Researcher: The target is a DUF805 domain-containing protein from Sphingomonadaceae, possibly just one domain of it: MDVGEVLFAYRGRVGRLPFVATIAASWVLLFASRYDIRFVHFLAGLSQPALLGSMAMAAWIASAVMVKRLHDVGWSGLNTIWIALLALLGDPLDTSAPLLMGTAAVSIFAQLWLCIEPGARRANRFGNAAPLGG

The starting design is a 92-residue minibinder: SKELADYLTVLFAFFIKFGVIADAIVNGGSPEDIFAADDLADAMISRQRGDDETYEKSKKKLEDRLEEAKKKGDTRLAELIEKFLEFLEEMN

Here is the predicted structure of the unmutated complex.
Amino acid sequence: MDVGEVLFAYRGRVGRLPFVATIAASWVLLFASRYDIRFVHFLAGLSQPALLGSMAMAAWIASAVMVKRLHDVGWSGLNTIWIALLALLGDPLDTSAPLLMGTAAVSIFAQLWLCIEPGARRANRFGNAAPLGG
Amino acid sequence: SKELADYLTVLFAFFIKFGVIADAIVNGGSPEDIFAADDLADAMISRQRGDDETYEKSKKKLEDRLEEAKKKGDTRLAELIEKFLEFLEEMN
Repeated sequence: MDVGEVLFAYRGRVGRLPFVATIAASWVLLFASRYDIRFVHFLAGLSQPALLGSMAMAAWIASAVMVKRLHDVGWSGLNTIWIALLALLGDPLDTSAPLLMGTAAVSIFAQLWLCIEPGARRANRFGNAAPLGG
Repeated sequence: SKELADYLTVLFAFFIKFGVIADAIVNGGSPEDIFAADDLADAMISRQRGDDETYEKSKKKLEDRLEEAKKKGDTRLAELIEKFLEFLEEMN
């Protein structure tokens, strides 16, 4: 597995396993202020700019991986835009704001669908079937 | 699985490196911050892969950088590297 191409290329397809790993790690970092996690404590302990820089990198990597995951199921990578926006605008844990919970839930269901849905088993318009976790 | 753990370790190493870059830009750091972060990443990855020789080499490089920073009186860099070494110990 070429990790650099998996993390940063926007062309091609990526299977379920790298997608799940990347999204979980990115969720931890991007929504870290609501969770008490050792990795987040390390970055915040360095400085606030360090935490924010790590979050920016996580968003970049997550976008590339999500685009390729969408390609693997035969969908346009442009769907990343609405999935990401709903995740950023919503709040799945704010029980006092049902609209924010609903907004986040739509994005979460889309991401769970991408975690579960097998990729196209043959070549599609975005490339050959993903080799890992496909 | 071991392949998944390797992937996650590389991913977190990238998160750390860009965090250090952002810190250096905002807080007046230097390229030495980034070089230290590269050594931290090498130590994290080698530890995950069970490569004890490379792990000890990378850790020693960090320790040497810490000593040099203390000699120069670069307390900001020294504190950064101390936090890196503390993080490596927490991974054990």

How does it sit?

Modeller: Every structure and binding effect here is a prediction; none of these binders has been made or measured. The binder's first helix lies across a largely hydrophobic, helical surface. Binder Y7, V10 and F14 meet the target's N-terminal region, while L11, F12, F15, I16 and F18 cover a patch that includes target A25, F39, M57 and I61. The binder's fourth helix rests against target F42 and L46.

Researcher: What does Y7L+K83A do?

Modeller: Binder Y7 nestles among target V3, V6, L7, P18 and A21 and hydrogen-bonds to T22. Binder K83 touches target L46 and bonds to the G45 backbone. The pair is predicted to be harmful, so the starting design remains the baseline. The variant cannot be placed reliably on the target. Neither new side chain can hydrogen-bond and both are smaller, which may explain it, though their effects cannot be separated.

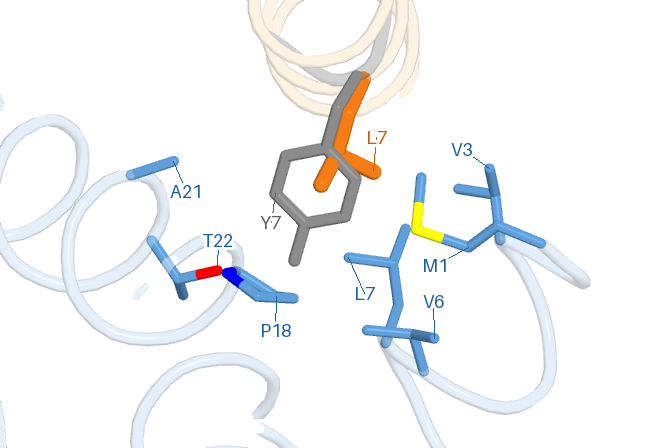
Y7L laid onto the starting pose near target V6, L7, P18 and T22, with the old side chain gray, the new one orange and target residues blue. Dashes in these pictures mark polar contacts in a single prediction; a bond that most other predictions lack is treated as absent in the text.

Researcher: And V26I?

Modeller: Binder V26 leans on target P49. The edit is predicted to be neutral and is not kept. Isoleucine meets the same proline, so its extra carbon apparently finds nothing new.

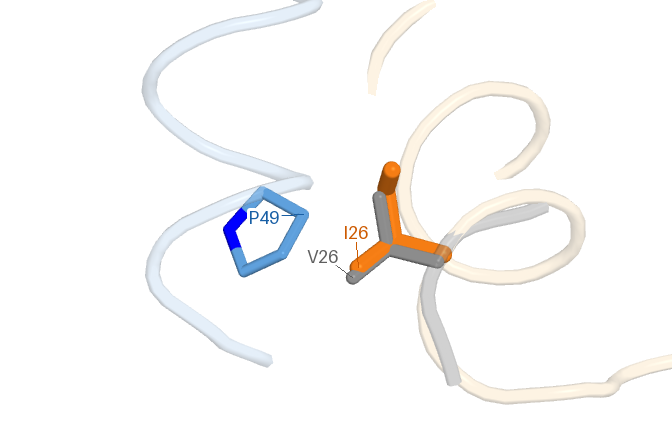
V26I beside target P49.

Researcher: What about F12L?

Modeller: Binder F12 contacts target A25 and F39. Leucine is predicted to be harmless, and the baseline stands. It keeps F39 and loses A25, suggesting that an aromatic ring is dispensable here.

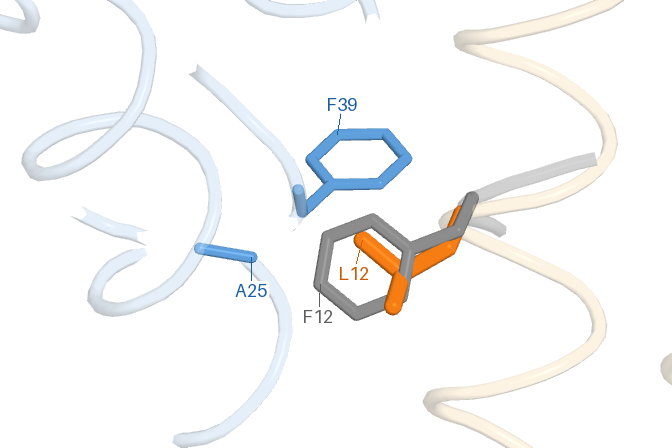
F12L with target A25 and F39.

Researcher: How does F15Y fare?

Modeller: Binder F15 sits among target A25, L29, F39, M57 and A58, with a backbone hydrogen bond to S54. Tyrosine is predicted to be beneficial, and this variant becomes the baseline. It retains those contacts and reaches target I61, while binder Y7 loses target V3. The longer side chain probably fills the site more fully; no new hydrogen bond appears.

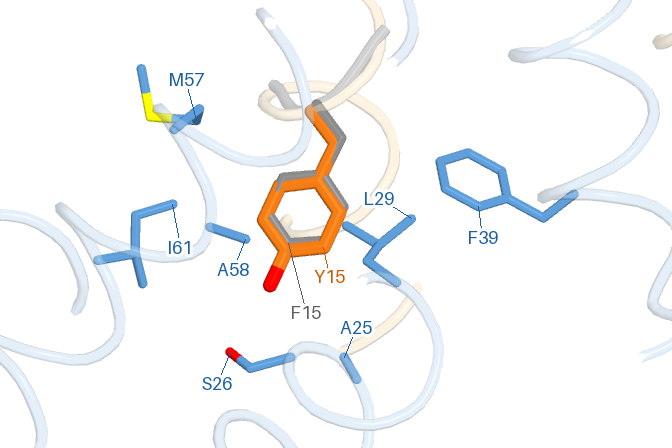
F15Y among target A25, L29, F39, M57, A58 and I61.

Researcher: What happens with L8E+F87L?

Modeller: Binder L8 rests on target A21, and binder F87 on target F42. Together the edits are predicted to be deleterious, and both are dropped. Binder L87 meets target R38 and F42, but E8 only grazes target A21, which binder L4 now contacts. Binder V10 and F84 lose target V3 and L46, respectively. A charge beside a nonpolar surface could be costly, although this variant does not isolate it.

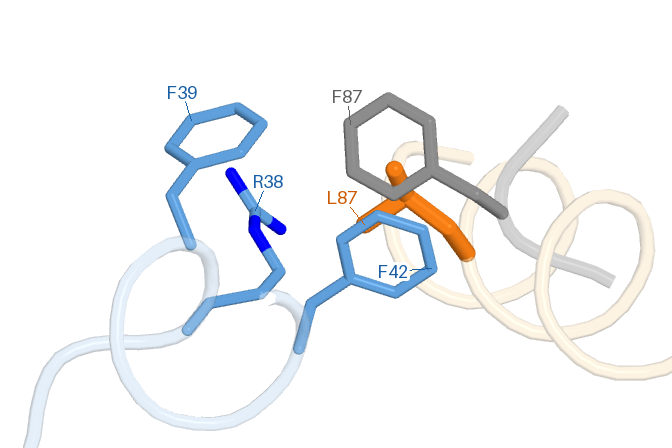
F87L with target R38, F39 and F42.

Researcher: And L8Q+L11F?

Modeller: Binder L8 again starts on target A21, and binder L11 lies against target I61. This combination is predicted to be severely harmful and is discarded. No dependable bound arrangement emerges, so any reason is tentative. Glutamine, like glutamate, makes position 8 polar, and phenylalanine may be too bulky at position 11.

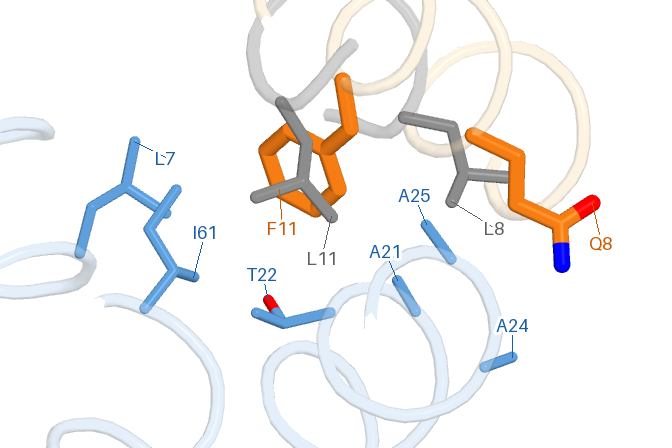
L8Q+L11F near target L7, A21, T22, A25 and I61.

Researcher: What does F18G do?

Modeller: In the baseline, binder F18 presses against target M57 and W60. Removing the side chain is predicted to be helpful, and the edit is carried forward. Glycine only skims target G53, S54 and M57. Binder Y7 gains target M1 and binder L11 gains target T22, while binder Y15 and F84 lose target M57 and L46, respectively. Perhaps the ring keeps the helix from settling comfortably. Making contact does not guarantee that a side chain helps.

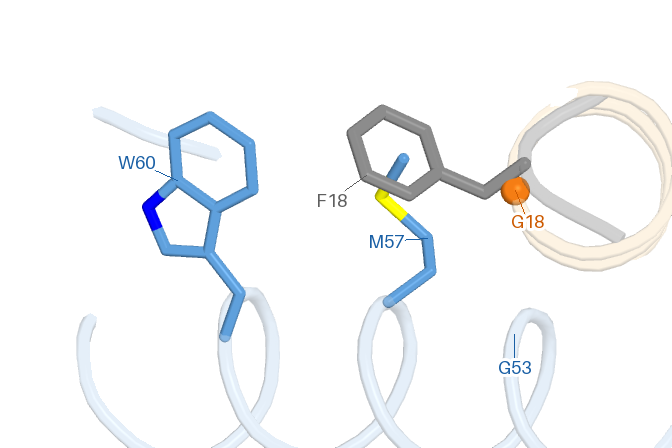
F18G with target G53, M57 and W60.

Researcher: How about A22K?

Modeller: Binder A22 lightly brushes target P49 and G53. Lysine is predicted to be deleterious, so alanine stays. The lysine engages both more fully, but binder Y7, L11 and F14 lose target M1, T22 and V3, respectively. A long side chain here may lever the rest of the helix out of position.

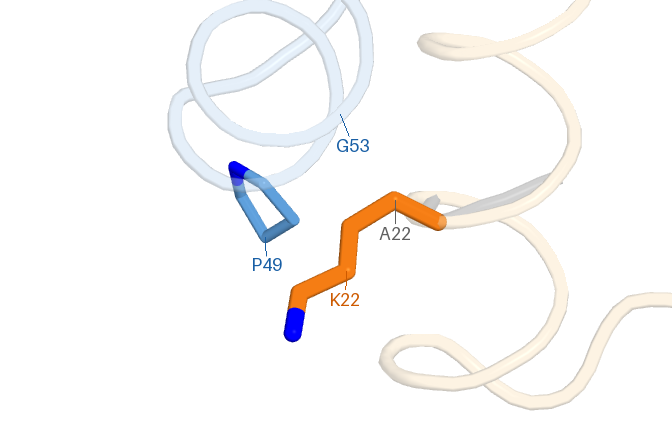
A22K beside target P49 and G53.

Researcher: What comes of V10I+F12M?

Modeller: Binder V10 touches target V3, and binder F12 now touches target F39. The pair is predicted to be beneficial and joins the baseline. Each new residue keeps the same partner, while binder L8 and L11 lose target A21 and T22, and binder E90 loses a backbone hydrogen bond to target R38. These contacts do not explain the gain, and neither edit can be credited alone.

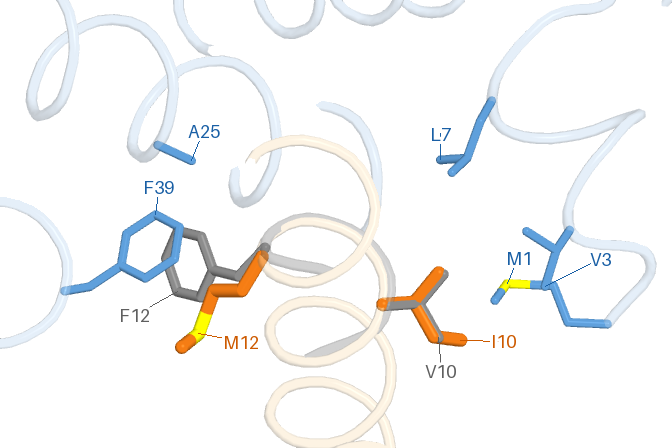
V10I+F12M with target M1, V3, L7, A25 and F39.

Researcher: And F14Y+E86D?

Modeller: Binder F14 covers target V3, L7 and F8, whereas binder E86 has no consistent partner. The variant is predicted to be neutral and is set aside. Tyrosine covers the same residues, and aspartate likewise finds no lasting contact. The ring probably does the work at position 14, with or without a hydroxyl.

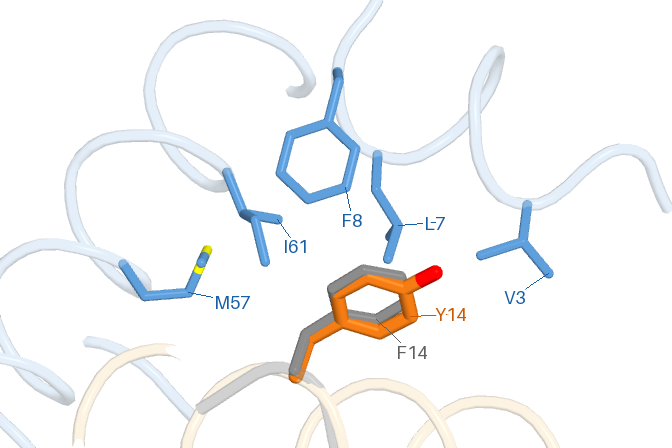
F14Y near target V3, L7 and F8.

Researcher: What about L80M?

Modeller: Binder L80 only just reaches target L46. Methionine is predicted to be harmless, leaving the baseline unchanged. Its contact is equally faint, as expected of a peripheral position. Binder K83 and F84 gain packing against target G45 and L46, without evident benefit.

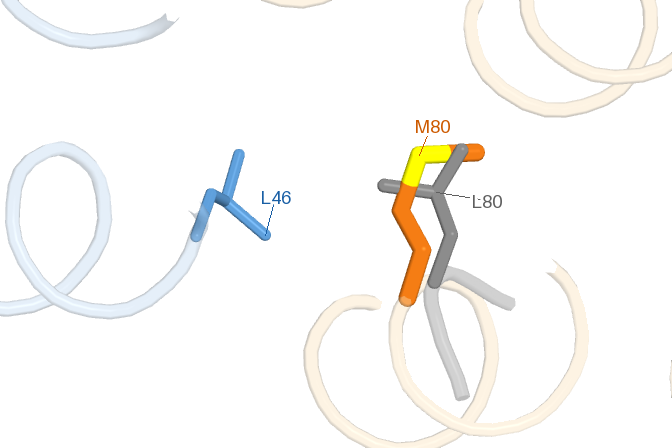
L80M beside target L46.

Researcher: How does D23S fare?

Modeller: Binder D23 hydrogen-bonds to target S47. The swap is predicted to be neutral, and aspartate remains. Serine makes a hydrogen bond to the same residue, which suggests that the negative charge is unnecessary.

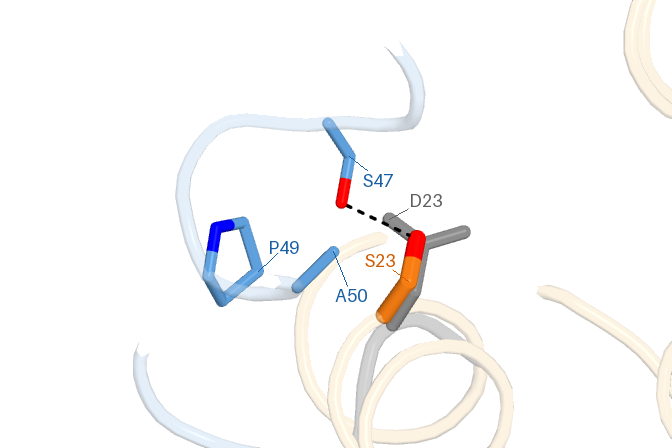
D23S with target S47, P49 and A50.

Researcher: What does V26N do?

Modeller: Binder V26 still rests on target P49. Asparagine is predicted to be harmless but is not adopted. It also lies against the proline. With isoleucine tolerated too, this position seems fairly indifferent to polarity.

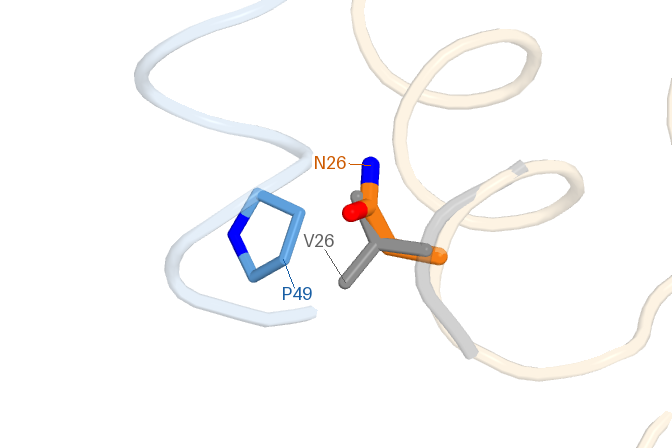
V26N beside target P49.

Researcher: And E3V?

Modeller: Binder E3 makes glancing contact with target L132. The edit is predicted to be neutral, so glutamate stays. Valine grazes target L17 and L132, and binder L8 and F84 regain target A21 and L46. The position is probably too marginal for added hydrophobicity to matter.

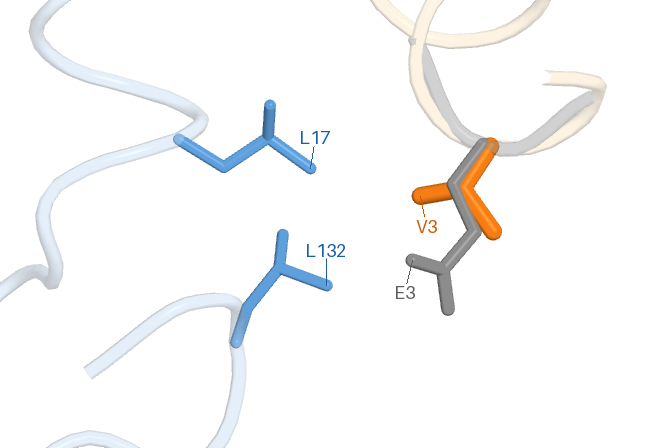
E3V near target L17 and L132.

Researcher: What happens with F87M?

Modeller: Binder F87 now spans target F39 and F42. Methionine is predicted to be harmless, and the baseline holds. It keeps only F42, so reaching F39 from here appears optional.

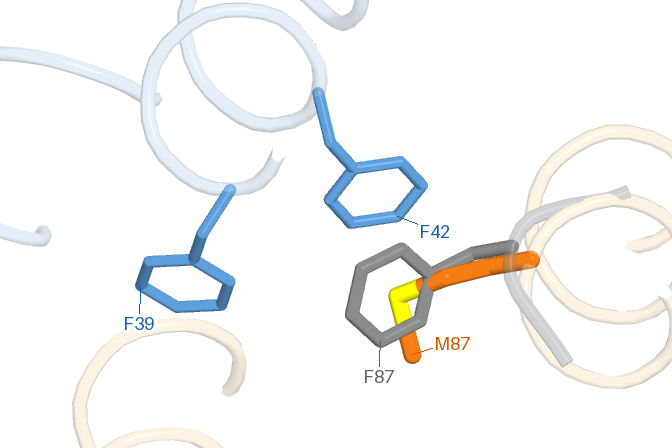
F87M with target F39 and F42.

Researcher: And F87V?

Modeller: This replaces the same ring against target F39 and F42. It too is predicted to be neutral and is not retained. Even valine reaches F42. That tolerance points toward L8E as the liability in L8E+F87L, although the baseline differs and leucine is never tried alone.

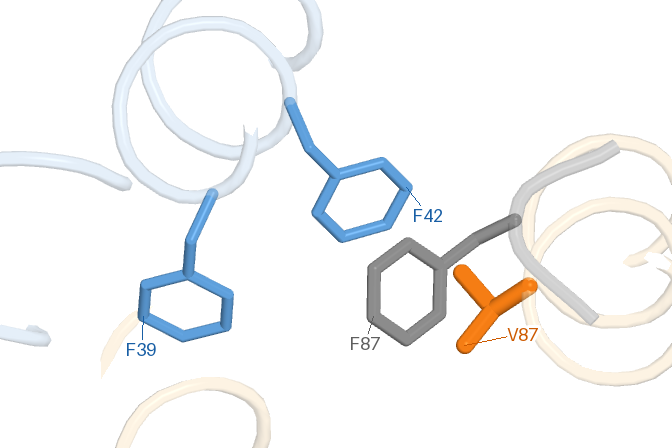
F87V with target F39 and F42.

Researcher: Which design is best overall?

Modeller: The one carrying V10I+F12M+F15Y+F18G. It is predicted to be far better than the start, with a confidently modelled interface. Its sequence is: SKELADYLTILMAFYIKGGVIADAIVNGGSPEDIFAADDLADAMISRQRGDDETYEKSKKKLEDRLEEAKKKGDTRLAELIEKFLEFLEEMN

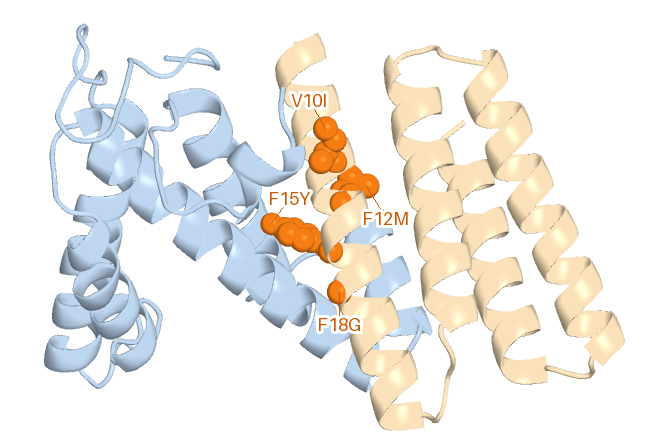
The whole final complex, with the target pale blue, the binder pale orange and side chains that differ from the start as orange spheres.

Researcher: What does this target want from a binder?

Modeller: The predictions favor a hydrophobic face along the first helix, with bulk in particular places. Binder Y7 supplies a ring near target V6, L7, P18 and A21, plus a hydrogen bond to T22. An aromatic at binder position 14 covers target V3, L7 and F8, and tyrosine is preferred to phenylalanine at 15, among target A25, L29, F39, A58 and I61. Binder I10, L11, M12 and I16 complete that face. Farther along, small residues are favored, with glycine over phenylalanine at 18 and alanine over lysine at 22.

The edges are more forgiving. Binder position 23 accepts aspartate or serine to bond with target S47, position 26 tolerates polar or nonpolar residues, and 87 can meet target F42 with a smaller hydrophobic side chain. The predictions argue against bulk facing target G53. More tentatively, since the evidence comes from paired edits, they discourage a polar residue at binder position 8, a ring at 11, and giving up the hydrogen-bonding side chains of Y7 and K83 together.